The target is a thioredoxin family protein from Bacillaceae.

Target sequence: MDKVYFYTKENCSLCDDAEAFLEMFQQDYEFEIEKRDIYTNDDWLEKYHLLIPVITIKDIELDCEHVDYGTLQRTIEDNLPIRKR

Starting nanobody, numbered sequentially along the chain: QVQLVESGGGSVQAGGSLRLSCAASGNVSGILAIGWFRQAPGKEREGVAALDFERGSTYYADSVKGRFTVSLDNAKNTVYLQMNSLKPEDTALYYCAARVPYWDERLGQPMGKIYWGQGTQVTVSA

The two are predicted to dock like this:
């Protein structure tokens, strides 16, 4: 199953919005969400501490300036399989 | 909109000190986090130190802990990076950056925006 990486932290309303978008799209597309709290890993914190929420889909990385409903929808649609029902 | 202007870069010998300044102007009341990144030639940009106002904490990269100190002067809207015991490996272009929320009316949702300074060069000779 394809993985979507979600870099986040606590006390981040933008991160909460991004998570809700991912969970909504997961209803129609087949992927697993791997949630990564940046404060639990020094490498993630060093790379992403000002950029969160960050979502990685295949080779595409979307930071807080790019994580919106429409951009996520297009990126998921273009790169991840439709969920079979 | 936020504008960030760095200053204080320069050349020093190993073991020396420099203090970088980042003066913030514009709509500064909404800044969620502000800090410093650096990029050396041929390397990826890396975080150095930051103040995270959402969490109420300070972050330092392992490579600079104990040597660098980030601080804030609220009256001047200025963030400082005090760099002590400098090493040649600290040679890089240093950027100030701030994360700010804004409401994007076209998208109808809140978004994050990152404002970057122009960068200031720090060169540490052996």
């Amino acid at each position: 199953m394809d993985k979507v990486y979600f870099y986040t932290k606590e006390n981040c309303s933008l991160c909460d919005d991004a998570e809700a978008f991912l969970e909504m799209f997961q209803q129609d597309y087949e992927f697993e969400i791997e949630k990564r709290d940046i404060y639990t890993n020094d490498d993630w914190l060093e790379k992403y501490h000002l950029l969160i929420p960050v979502i990685t889909i295949k080779d595409i990385e979307l930071d807080c300036e790019h994580v919106d409903y429409g951009t996520l929808q297009r990126t998921i649609e273009d790169n991840l399989p439709i969920r079979k029902r | 909109q936020v504008q960030l202007v760095e200053s204080g870069g320069g050349s020093v010998q190993a073991g020396g000190s420099l203090r970088l300044s980042c003066a913030a102007s514009g709509n500064v009341s909404g800044i969620l986090a502000i800090g410093w990144f650096r990029q050396a030639p041929g390397k990826e940009r890396e975080g150095v130190a930051a103040l995270d106002f959402e969490r109420g904490s300070t972050y330092y990269a392992d490579s600079v802990k104990g040597r660098f100190t980030v601080s804030l002067d609220n009256a001047k809207n200025t963030v400082y990076l005090q760099m002590n015991s400098l090493k040649p490996e600290d040679t890089a272009l240093y950027y100030c950056a701030a994360r700010v929320p804004y409401w994007d009316e076209r998208l109808g949702q809140p978004m994050g925006k990152i404002y970057w300074g122009q960068g200031t060069q720090v060169t540490v000779s052996a």

All structures and binding effects described here are inferred by computation, and none has been measured.

## Position 35

What happens when Gly35 in the binder's CDR1 changes to Tyr? The glycine only grazes the target's Leu50. Predicted affinity falls sharply. The variant has no reliably modelled placement on the target, so its contacts are unknown, but the large ring may simply not fit where glycine sat.

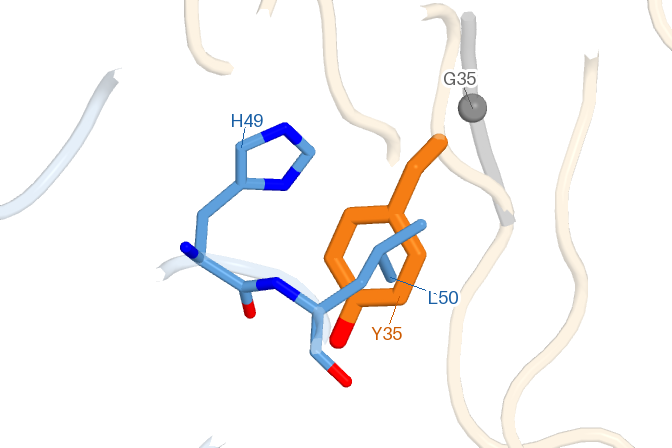
Gly35 to Tyr is overlaid on the earlier pose near target His49 and Leu50, with the old side chain gray, the new one orange and target residues blue. Here and below, any dashes link polar atoms that lie close in one sampled model; the text counts only contacts that most of the models share.

## Position 54

How does the binder respond to Glu54 to Ser in CDR2? The glutamate forms a salt bridge with the target's Lys9. This variant ranks lower, and Glu54 stays. Serine still hydrogen-bonds to the lysine, but a neutral hydroxyl is probably a poor substitute for an opposite charge.

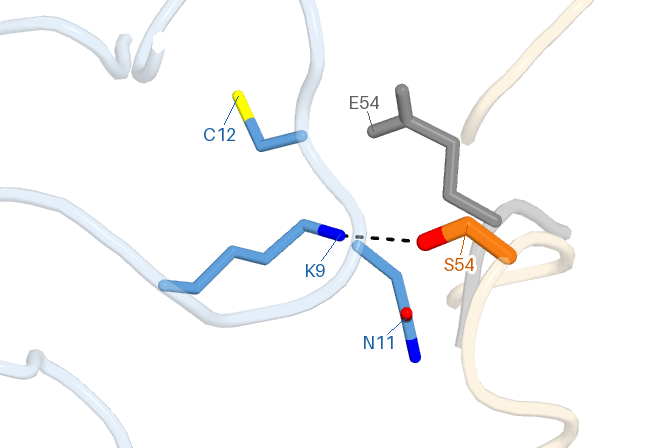
Glu54 to Ser is shown with target Lys9, Asn11 and Cys12.

## Position 107

What does Leu107 to Val do in CDR3? The leucine rests against the target's Asp68. Predicted affinity rises, and the variant becomes the best design so far. Valine touches the same aspartate, so the contacts do not explain the gain. A shorter, less flexible side chain may sit more easily there.

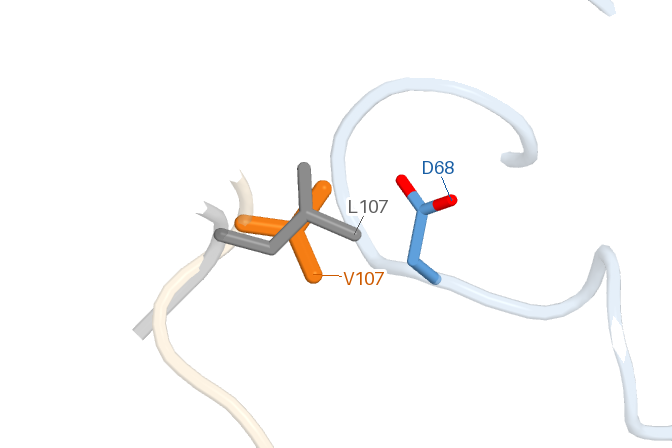
Leu107 to Val is shown beside target Asp68.

## Position 59

What follows from Tyr59 to Phe in CDR2? The tyrosine lies against the target's helical Leu45 and Glu46 and its loop residue His49. The edit makes a better predicted binder and is carried forward with Val107. Phenylalanine keeps these contacts, and the binder's Ala61 now meets the target's Glu46. Tyrosine's hydroxyl had no evident hydrogen bond to the target, so removing it may spare the cost of stripping away its water.

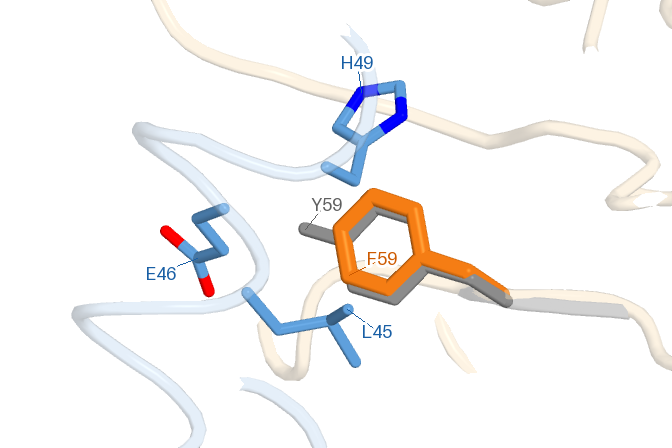
Tyr59 to Phe is shown with target Leu45, Glu46 and His49.

## Position 52

How does Asp52 to Ala fare? This CDR2 aspartate makes a salt bridge with the target's Lys9 and a hydrogen bond with its Tyr39. Predicted affinity is much lower, so Asp52 remains. Alanine has no lasting contact with the target. The binder's Arg99 gains a hydrogen bond to the backbone of target Ile52, but that apparently cannot replace a carboxylate serving two partners at once.

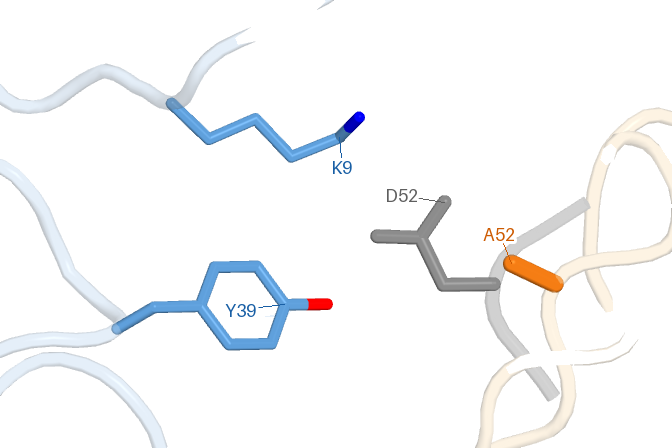
Asp52 to Ala is shown with target Lys9 and Tyr39.

## Position 111

What is the effect of Met111 to His in CDR3? The methionine lies along the target's loop at His66, Val67 and Asp68. The variant is inferior by the score and is set aside. Histidine touches target Glu65 and Asp68, hydrogen-bonding to the backbone of the first and to the second, but leaves His66 and Val67. Flexible, nonpolar coverage of this loop seems to be worth more than the added polar bonds.

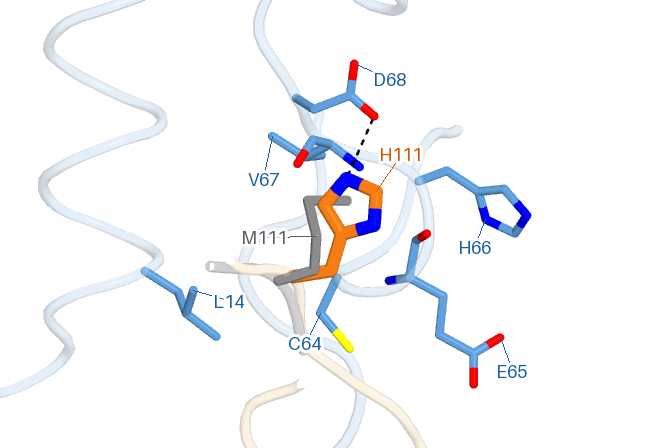
Met111 to His is shown with target Leu14 and the stretch from Cys64 to Asp68.

## Position 113

What if Lys113 in CDR3 changes to Ile? The lysine makes only glancing contact with the target's Cys64 and Glu65. The result is a poorer predicted binder, and Lys113 is retained. Isoleucine is just as peripheral, so direct contacts offer no explanation. A positive charge may help near the acidic Glu65 even without a close pairing.

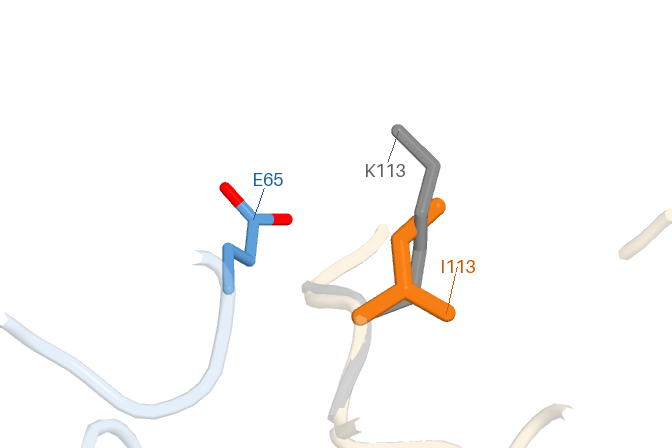
Lys113 to Ile is shown near target Glu65.

## Position 57

Where does Ser57 to Thr lead? This CDR2 serine just brushes the target's Tyr39. Predicted affinity is about the same, and the best design so far keeps serine. Threonine also only skims the tyrosine, which suggests that its extra methyl group neither fills a gap nor causes crowding.

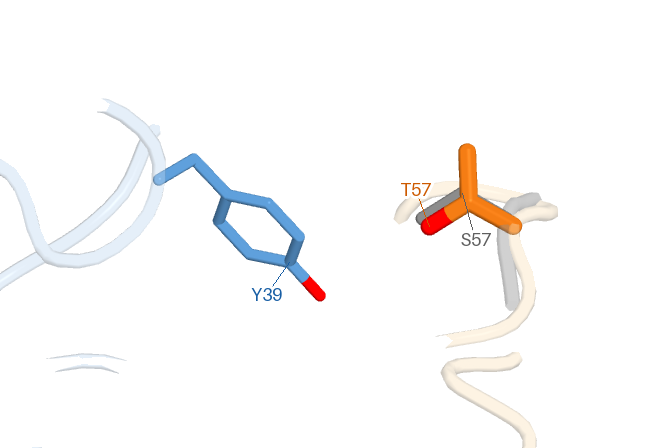
Ser57 to Thr is shown near target Tyr39.

## Position 112

What comes of Gly112 to Ala in CDR3? The glycine's backbone hydrogen-bonds to the backbone of the target's Cys64. The variant ranks higher, so Ala112 joins Phe59 and Val107 in the best design so far.

Alanine nestles against Cys64 in place of that bond. The binder's Ala33 gains contact with target Leu50, its Pro110 with target Leu14, and its Arg99 bonds to the backbone of target Ile52. Meanwhile, the binder's Ile114 no longer leans on target Leu51 and Glu65. A methyl group may fill a small space and steady the loop.

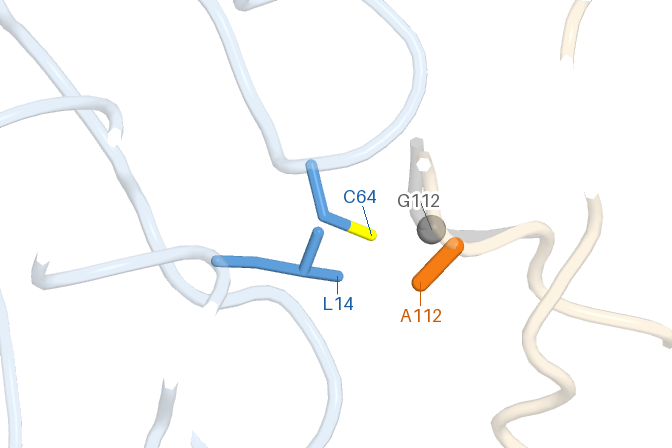
Gly112 to Ala is shown with target Leu14 and Cys64.

## Position 112 again

How does Ala112 to Glu compare? The binder's new alanine sits against the target's Cys64. Predicted affinity falls steeply, and alanine stays. Glutamate touches target Leu14 instead, while the binder's Pro110 loses that leucine and its Ile114 shifts from target Leu50 to Leu51. A site that suits a methyl group is probably too tight and too nonpolar for a long, charged side chain.

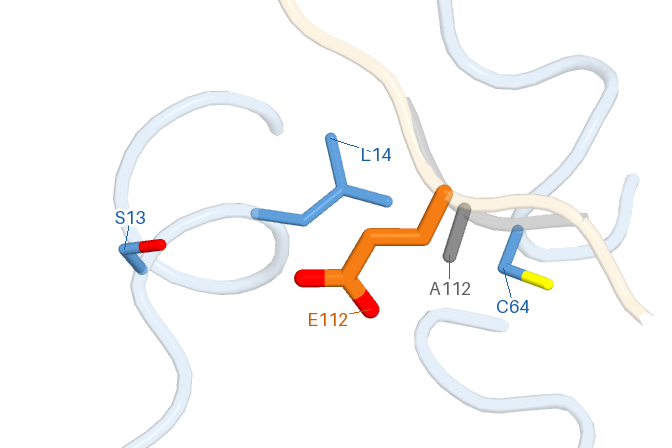
Ala112 to Glu is shown with target Ser13, Leu14 and Cys64.

## Position 59 again

What does Phe59 to Ala change? The binder's ring covers the target's Leu45, Glu46 and His49. The two designs rank about level, and Phe59 is kept. Alanine touches target Tyr39 and Leu45, while the binder's Ala50 picks up His49 and its Ile114 loses target Leu50. The ring thus appears dispensable, which fits the idea that the earlier gain came from shedding tyrosine's hydroxyl.

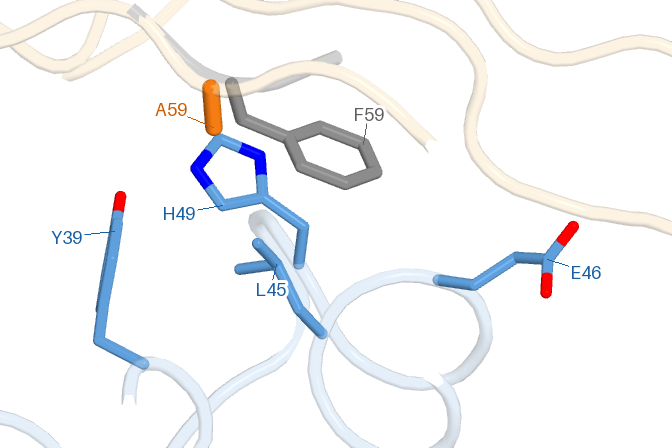
Phe59 to Ala is shown with target Tyr39, Leu45, Glu46 and His49.

## Position 99

What happens with Arg99 to Tyr in CDR3? The arginine lies against the target's Leu50 and hydrogen-bonds to the backbone of target Leu50 and Ile52, although it is near the like-charged Lys9. The variant is a far poorer predicted binder and is dropped.

Tyrosine touches target Leu45 instead. The binder's Ala33, Glu54 and Pro110 also lose their snug contacts with target Leu50, Lys9 and Leu14, respectively. Arginine's long reach and hydrogen-bond donors probably anchor the interface, outweighing any repulsion from the lysine.

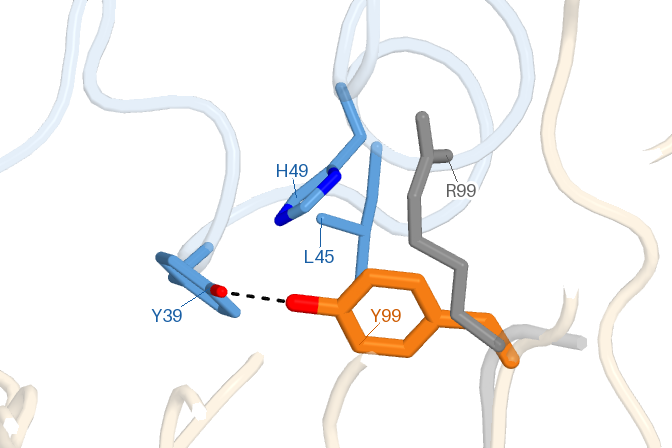
Arg99 to Tyr is shown with target Tyr39, Leu45 and His49, with the old binder overlaid on the new pose.

## Position 110

What does Pro110 to Trp bring to CDR3? The proline rests on the target's Leu14. Predicted affinity is essentially unchanged, and proline remains. Despite its size, tryptophan makes only faint contact with the leucine, so the extra nonpolar surface seems to go unused.

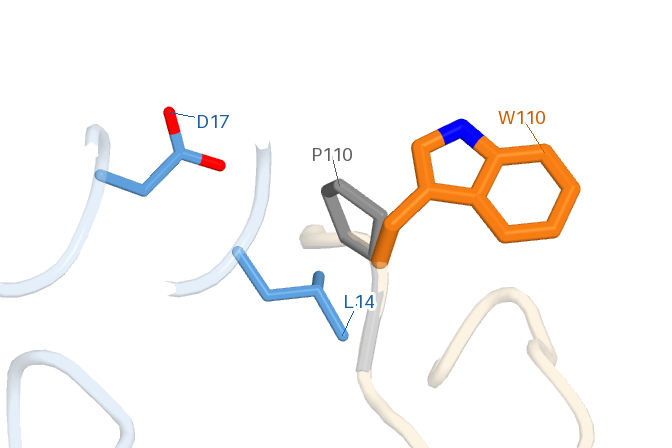
Pro110 to Trp is shown with target Leu14 and Asp17.

## Position 109

How does Gln109 to Arg turn out? This CDR3 glutamine touches the target's Phe21 and Asp68 and hydrogen-bonds to the backbone of its Tyr69. The variant ranks far lower, leaving Gln109 in place.

Arginine keeps Phe21 and forms a salt bridge with target Asp17, but gives up Asp68 and the backbone bond. The binder's Pro110 also loses target Leu14, and its Met111 loses target Glu65 and Val67. The glutamine probably holds this part of CDR3 in position, a job the new salt bridge does not do.

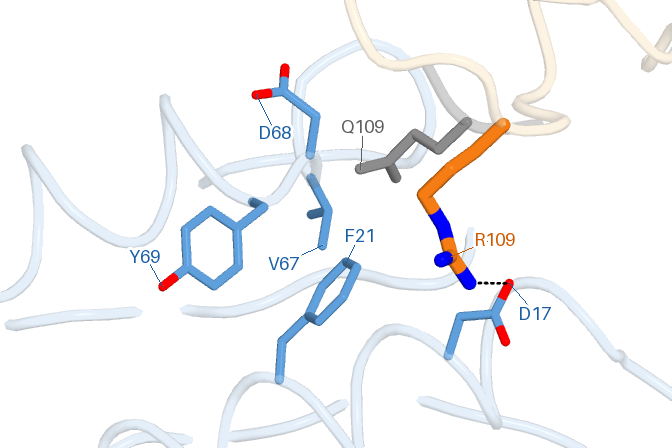
Gln109 to Arg is shown with target Asp17, Phe21, Val67, Asp68 and Tyr69.

## Position 54 again

What about Glu54 to Asn? The binder's glutamate lies against the target's Lys9 and forms a salt bridge with it. Predicted affinity is lower, so the edit is not adopted.

Asparagine finds no steady partner. The binder's Asp52 loses its bond to target Tyr39, and its Arg55 now sits near the like-charged Lys9. A new salt bridge from the binder's Lys113 to target Glu65 does not compensate. As with serine, the missing negative charge is the likely cause.

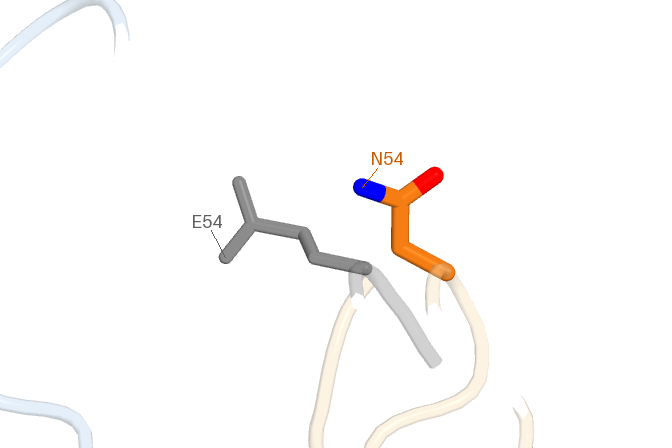
Glu54 to Asn is shown with the old binder overlaid on the new pose and no target residue close enough to draw.

## Position 113 again

What results from Lys113 to Arg? The binder's lysine is only just in contact with the target's Glu65. The ranking hardly moves, and lysine stays. Arginine's contact is equally light, while elsewhere the binder's Asp62 comes against target Asp42. Together with the isoleucine trial, this suggests that positive charge matters here more than which residue supplies it.

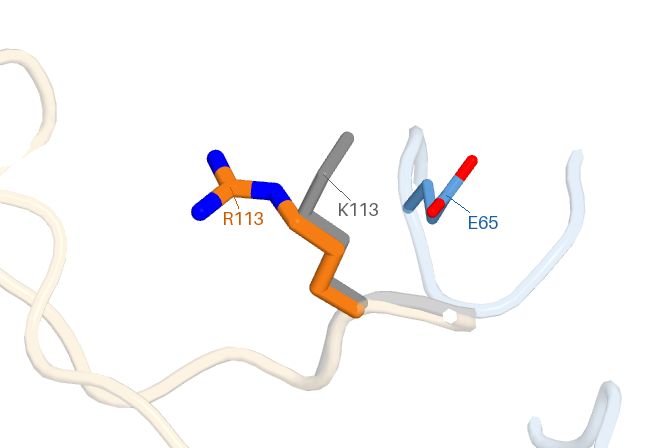
Lys113 to Arg is shown near target Glu65.

## The design and its target

The best design overall carries Tyr59 to Phe, Leu107 to Val and Gly112 to Ala. It ranks far higher than the starting nanobody, and its interface is predicted with confidence.

Final sequence: QVQLVESGGGSVQAGGSLRLSCAASGNVSGILAIGWFRQAPGKEREGVAALDFERGSTFYADSVKGRFTVSLDNAKNTVYLQMNSLKPEDTALYYCAARVPYWDERVGQPMAKIYWGQGTQVTVSA

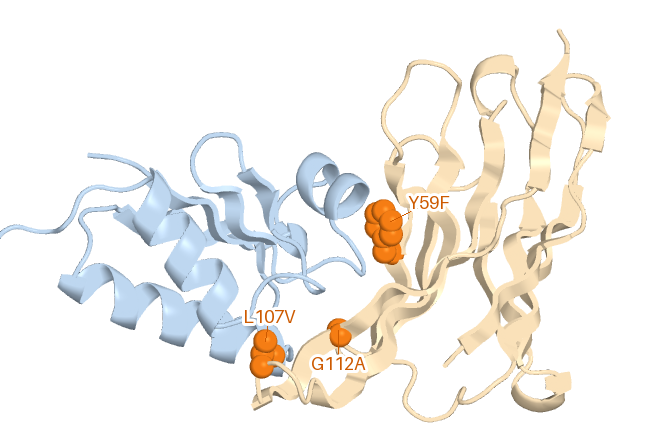
The final complex has the target in pale blue, the binder in pale orange and the changed side chains as orange spheres.

What does this target want from a binder? The predictions favor acidic side chains at binder positions 52 and 54, facing the target's Lys9. They also favor Arg99 and Gln109, which bond to the target's backbone at Leu50 and Ile52, and at Tyr69, respectively. Along the target's loop from Cys64 to Asp68, they prefer modest nonpolar residues on the binder: Val107, Met111 and a small Ala112, with a positive charge nearby at 113. Binder position 59 does about equally well with Phe or Ala, while 57 and 110 tolerate the replacements tried.

The computed results argue against bulk at binder position 35, a long charged side chain at 112, neutral replacements for the acidic pair, and trading established backbone bonds or nonpolar contacts for new polar pairings.